The target is HypC/HupF, a bacterial hydrogenase assembly chaperone: MCLAIPARIVSIEDFLAKVDMMGNERVVGTHLVPDAQVGDYVLVHAGFAIEVVDQRYAEETVELLIEEANAREEL

Our starting binder is a nanobody: EVQLVESGGRLVRTGGSLRLSCAASGRNFSSYGYGWFRQAPGKEREVVAAILVSIDKTWHADFVKGRFTISRDNAKNTVYLQMNSLKPEDTAVYYCAAYRIDLESDTLEEYWGQGTQVTVSS

Every structure and outcome here comes from a computer prediction, and none from an experiment. Residues are numbered sequentially along each chain, not by an antibody scheme.

The site spans strands and loops. The binder's CDR2 loop lies against the target's Leu32, Pro34, His45, Phe48 and Ile50. CDR3 meets target Leu16, Val27, His31 and Phe48, while the framework rests on target Phe15 and Pro34.

We begin in CDR2 with Leu52 to Ile. The leucine sits against target Leu32 and Phe48. This replacement makes for a worse predicted binder, and the mutant cannot be placed reliably on the target. Since both residues are similarly hydrophobic, the position of the branch probably matters.

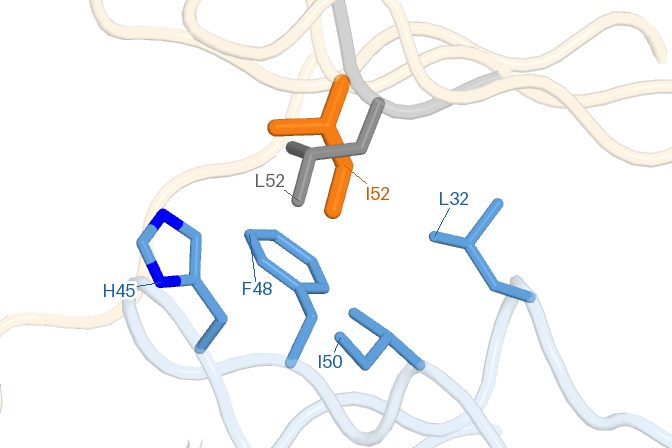
Leu52 to Ile, with the old side chain gray, the new one orange, and target Leu32, His45, Phe48 and Ile50 blue. Dashes in these pictures mark polar contacts in a single prediction; the text goes by what most predictions agree on, which may be fewer bonds.

In CDR3, we pair Tyr99 to His with Leu108 to Tyr. The original tyrosine touches target His31 and Phe48, and the leucine target Leu16. In predicted binding, this mutant is inferior to the starting design. Its position is uncertain, so no contacts tell us which replacement is responsible.

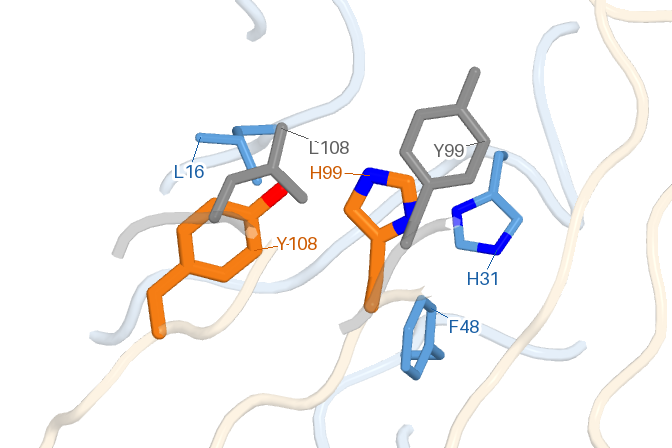
Tyr99 to His and Leu108 to Tyr, beside target Leu16, His31 and Phe48.

Now Leu108 to Tyr, over target Leu16, comes with Arg100 to Tyr, where the arginine only grazes target Phe48. Predicted binding is essentially unaltered, and we keep the starting design. Tyr108 still meets target Leu16, Tyr100 finds no lasting partner, and binder Leu103 gains contact with target Gly47. Position 108 apparently has room for a ring.

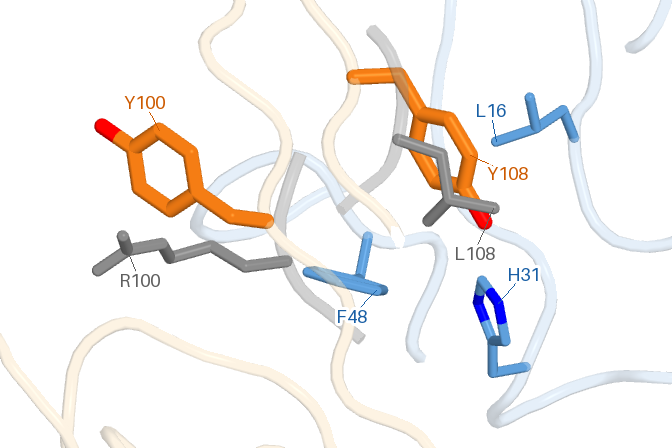
Leu108 to Tyr and Arg100 to Tyr, with target Leu16, His31 and Phe48.

Take Leu52 to Trp with Trp59 to Ile. Both original CDR2 residues touch target Leu32, with the leucine also on Phe48 and the tryptophan on Pro34. The modelled grip loosens greatly, and no dependable arrangement emerges. Tryptophan may crowd position 52, though the lost ring at 59 could contribute.

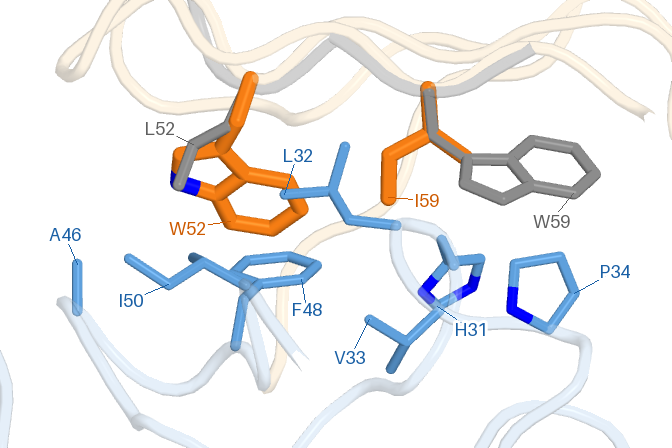
Leu52 to Trp and Trp59 to Ile, overlaid on the earlier pose near target Leu32, Pro34 and Phe48.

What about Lys57 to Leu? This CDR2 lysine lies along target Leu32 and Ile50. Predicted binding moves downward, with no clear placement for the mutant. Leucine would seem to suit those greasy neighbours, so perhaps the lysine's reach or charged tip matters.

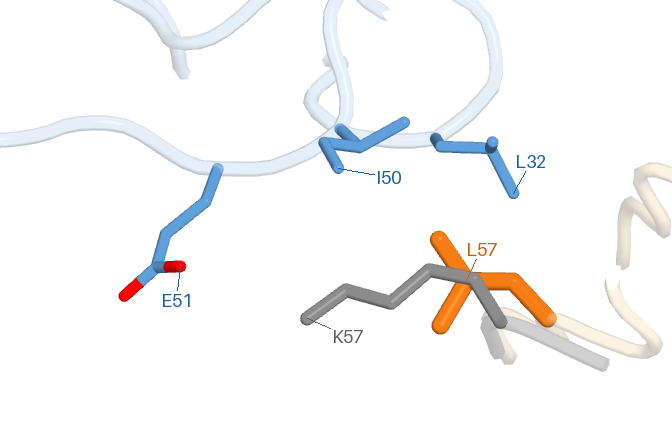
Lys57 to Leu, near target Leu32, Ile50 and Glu51.

Next come Trp59 to Tyr and Arg100 to Lys. The tryptophan covers target Leu32 and Pro34, and the arginine brushes Phe48. The computed effect on binding is favorable, giving us a new best design so far. Both new residues keep the old contacts. Elsewhere, binder Ile101 reaches target Gly47, while binder Asp106 meets target Arg26 and hydrogen-bonds to the backbone of Val27. CDR3 may be settling more closely, but we cannot credit either replacement alone.

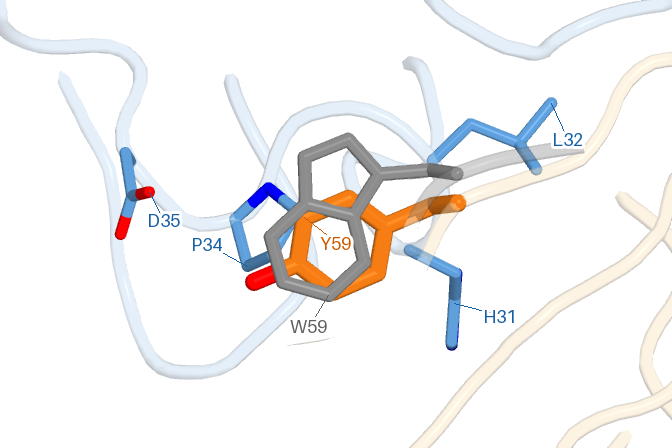
Trp59 to Tyr, with target His31, Leu32, Pro34 and Asp35.

On that design we try Thr58 to Leu in CDR2 and Glu110 to Thr in CDR3. Thr58 scarcely reaches target Leu32, and Glu110 has no stable target contact. The pair makes for a worse predicted binder. Neither position engages any further, and binder Leu103 loses a backbone hydrogen bond to target Arg26, suggesting an indirect cost.

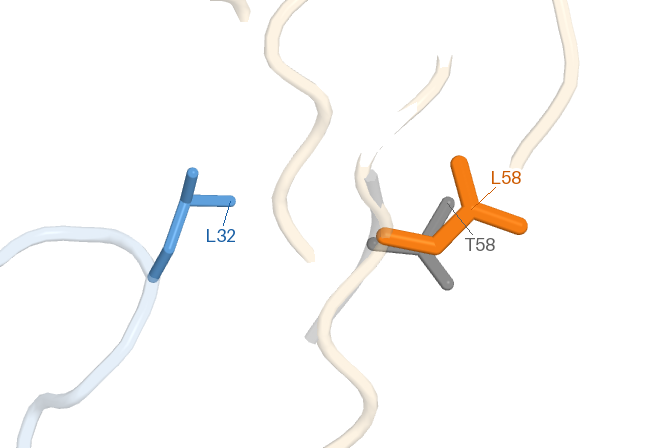
Thr58 to Leu, beside target Leu32.

Consider Gly33 to Leu in CDR1, together with Lys100 to Arg. The glycine has no consistent partner, and the lysine skims target Phe48. In predicted binding, this mutant is superior to the best design so far, so both replacements stay. Leu33 lies against target His31, Leu32 and Phe48, while Arg100 remains marginal. Binder Val47 and Ala50 lose contact with target Pro34 and His31, respectively. Filling the space beside the glycine plausibly helps, although the two replacements are not separated here.

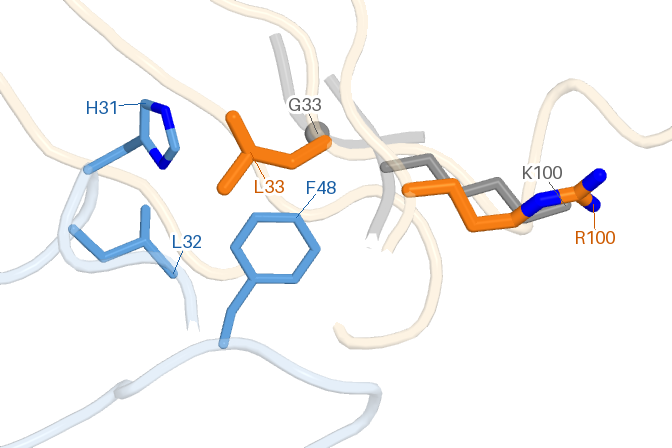
Gly33 to Leu and Lys100 to Arg, with target His31, Leu32 and Phe48.

We return to the lysine lying on target Leu32 and Ile50, with Lys57 to Met. Following this replacement, predicted binding is reduced. Methionine keeps both contacts, so they do not explain the drop. Like leucine, however, it lacks the charged amino group, which may be what counts.

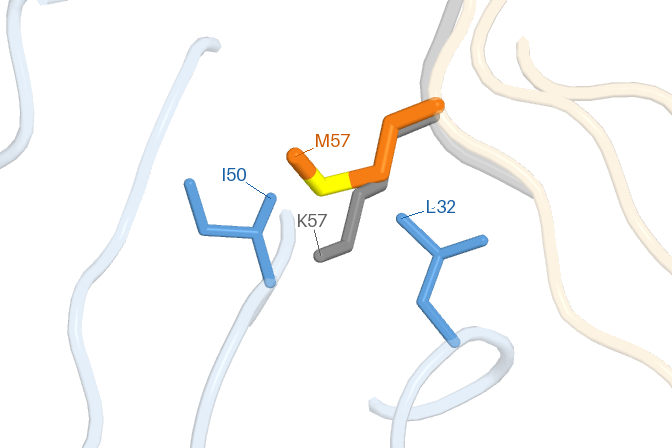
Lys57 to Met, against target Leu32 and Ile50.

Staying in CDR2, we combine Ile51 to Tyr with Ile55 to Asp. Ile51 hardly meets target Leu32, whereas Ile55 rests on target His45 and Ile50. The modelled grip is much looser, and the complex has no trustworthy geometry. Burying a charge against a hydrophobic surface could be costly, as could fitting a bulky ring at 51.

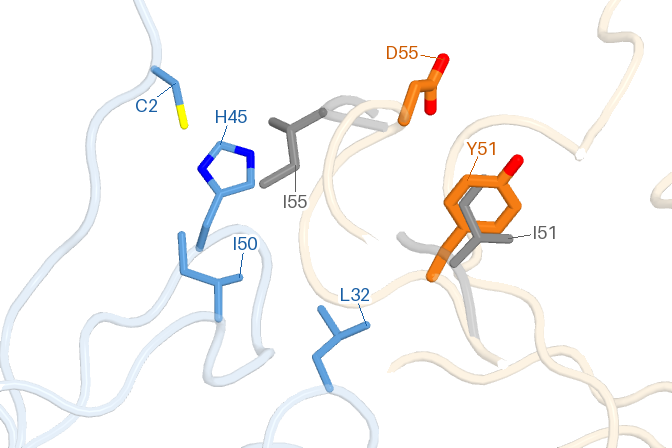
Ile51 to Tyr and Ile55 to Asp, overlaid on the earlier pose near target Leu32, His45 and Ile50.

Now Leu33 to Ala shortens the side chain touching target His31, Leu32 and Phe48. Predicted binding hardly moves, and we keep the leucine. Of those partners alanine retains only Phe48, while binder Val47 regains target Pro34. The leucine's extra contacts seem dispensable, or else the recovered contact offsets them.

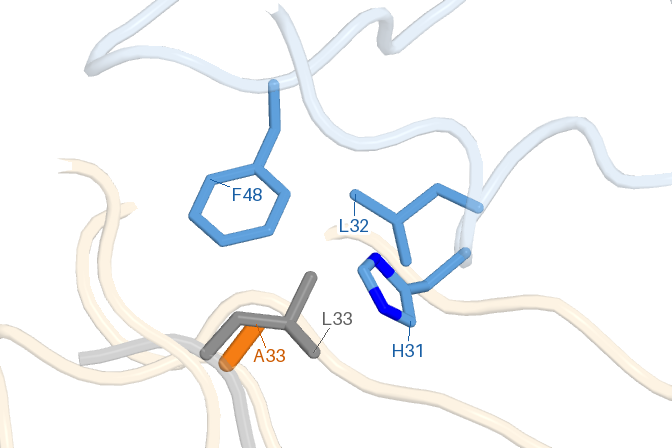
Leu33 to Ala, with target His31, Leu32 and Phe48.

Our next replacement is Ser54 to Glu, where the CDR2 serine just reaches target His45. The computed effect on binding is favorable, and this becomes the best design so far. Glutamate forms a hydrogen bond with that histidine, probably because its longer side chain brings an acceptor within range. Here the gain belongs to a single replacement.

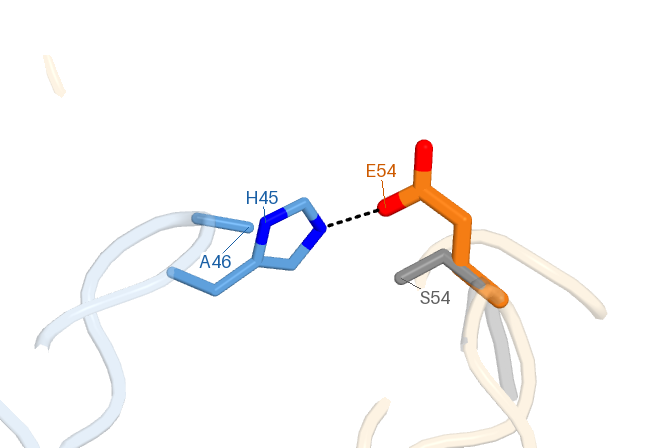
Ser54 to Glu, near target His45 and Ala46.

Then we try Tyr59 to Trp with Tyr99 to His. The first tyrosine touches target Leu32 and Pro34, the second target His31 and Phe48. Together they make for about the same predicted binding, and neither is adopted. Those contacts all persist, suggesting that other aromatic rings can cover these surfaces.

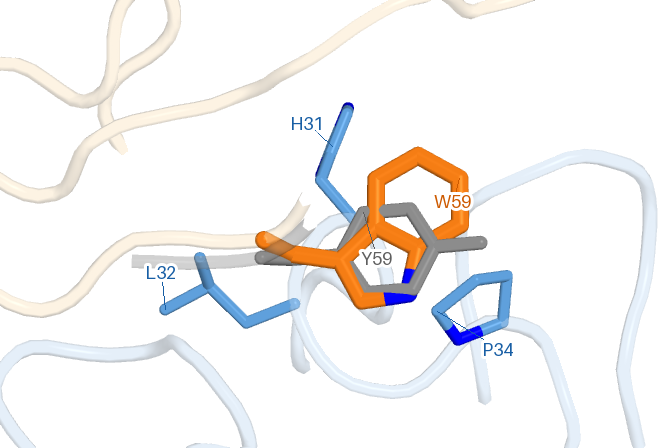
Tyr59 to Trp, beside target His31, Leu32 and Pro34.

Another mutant joins Ile55 to Thr with Ile101 to Leu. Ile55 contacts target His45 and Ile50, and Ile101 target Gly47 and Phe48. Its predicted binding is inferior to that of the best design so far. Thr55 loses target Ile50, and Leu101 trades target Phe48 for Val27. Binder Glu54 and Leu108 gain packing against target His45 and Phe48, respectively, but binder Asp106 loses its packing against target Arg26 and its hydrogen bond to Val27. Either the smaller, polar residue at 55 or a shifted CDR3 could be responsible.

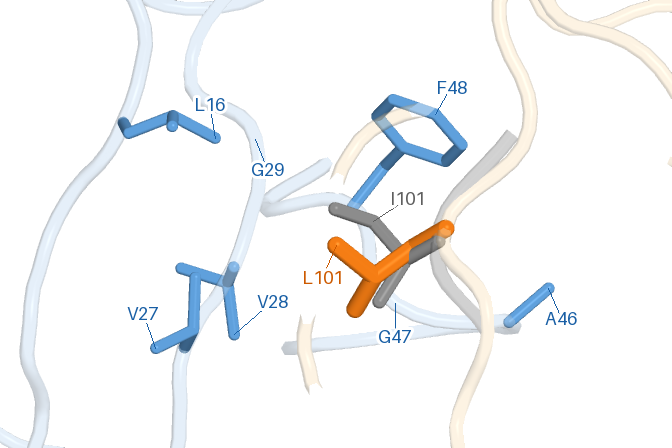
Ile101 to Leu, among target residues including Val27, Gly47 and Phe48.

Now take Tyr59 to Ser and Asp106 to Thr. The tyrosine covers target Leu32 and Pro34. The aspartate lies against target Arg26 and Val27, forming a salt bridge with the first and a hydrogen bond to the backbone of the second. Predicted binding is reduced. Ser59 hydrogen-bonds to the backbone of target Leu32 but gives up Pro34, and Thr106 disengages. Despite some new packing elsewhere, binder Leu103 loses its hydrogen bond to target Arg26, and binder Leu108 leaves target Leu16. The gains apparently cannot repay the lost ring and charge pair.

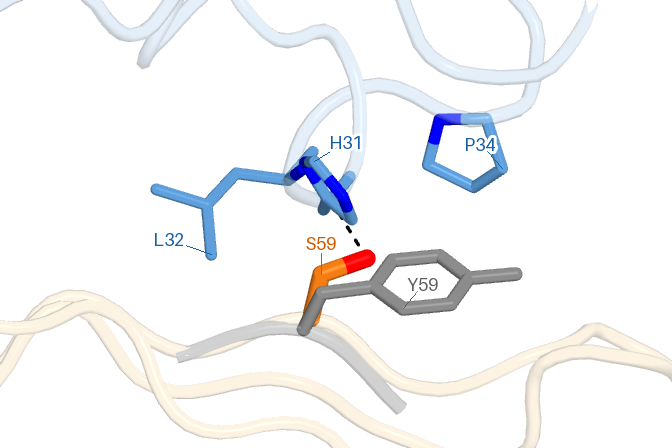
Tyr59 to Ser, with target His31, Leu32 and Pro34.

Suppose we pair Tyr59 to Val with Ile101 to Lys. The tyrosine sits on target Leu32 and Pro34, the isoleucine on target Gly47 and Phe48. The modelled grip stays much as it was, so we take neither forward. Val59 keeps both partners, while Lys101 keeps target Gly47 and hydrogen-bonds to the backbone of Val27. Binder Lys57 swaps its packing against target Ile50 for a hydrogen bond to that residue's backbone, and target Arg26 loses its bonds to binder Leu103 and Asp106's charged group. Gains and losses may roughly cancel.

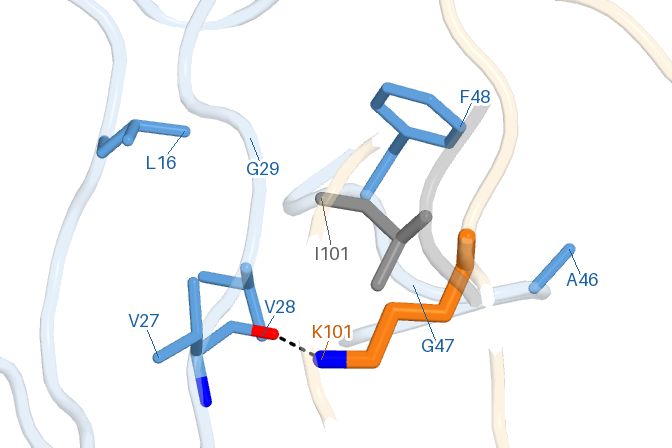
Ile101 to Lys, near target Val27, Gly47 and Phe48.

We turn to Leu52 to His with Arg100 to Leu. Leu52 nestles against target Leu32 and Phe48, and the arginine only brushes the latter. Predicted binding heads downward. His52 keeps target Phe48 but loses Leu32, Leu100 stays peripheral, and binder Glu54 loses its hydrogen bond to target His45. A polar ring may fit this hydrophobic spot poorly, though position 100 could share the blame.

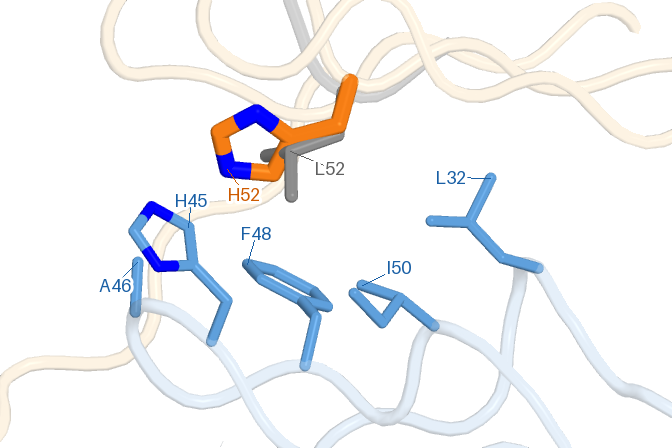
Leu52 to His, with target Leu32, His45, Phe48 and Ile50.

The best design overall carries Gly33 to Leu, Ser54 to Glu and Trp59 to Tyr, with position 100 back at arginine. It is predicted to bind far better than the start, with a confidently modelled interface.

Here is its sequence: EVQLVESGGRLVRTGGSLRLSCAASGRNFSSYLYGWFRQAPGKEREVVAAILVEIDKTYHADFVKGRFTISRDNAKNTVYLQMNSLKPEDTAVYYCAAYRIDLESDTLEEYWGQGTQVTVSS

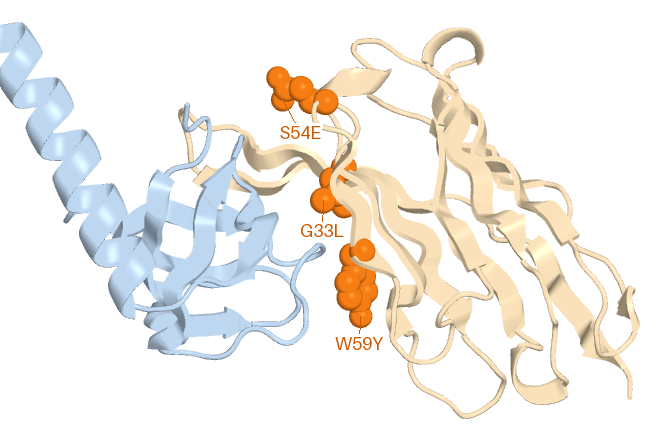
The final complex, with the target pale blue, the binder pale orange, and side chains that differ from the start as orange spheres.

So what does this target want? The predictions favor hydrophobic cover over its Leu32, Phe48 and Ile50, supplied by the binder's Leu52, Ile55 and the long stem of Lys57. Leucine or alanine serves at binder position 33, an aromatic ring at 99, and at 59 a side chain that reaches target Pro34, such as tyrosine. Around this core, binder Phe37 and Val47 cover target Phe15, and binder Ile101 and Leu108 meet target Gly47 and Leu16.

The predictions also favor well-placed acids: glutamate at 54 for target His45, and probably aspartate at 106 for target Arg26 and the Val27 backbone. They argue against reshaping Leu52 or exchanging Lys57 for a purely hydrophobic residue. With less certainty, because the replacements come in pairs, they also discourage small polar residues at 55 and 59 and giving up the acid at 106.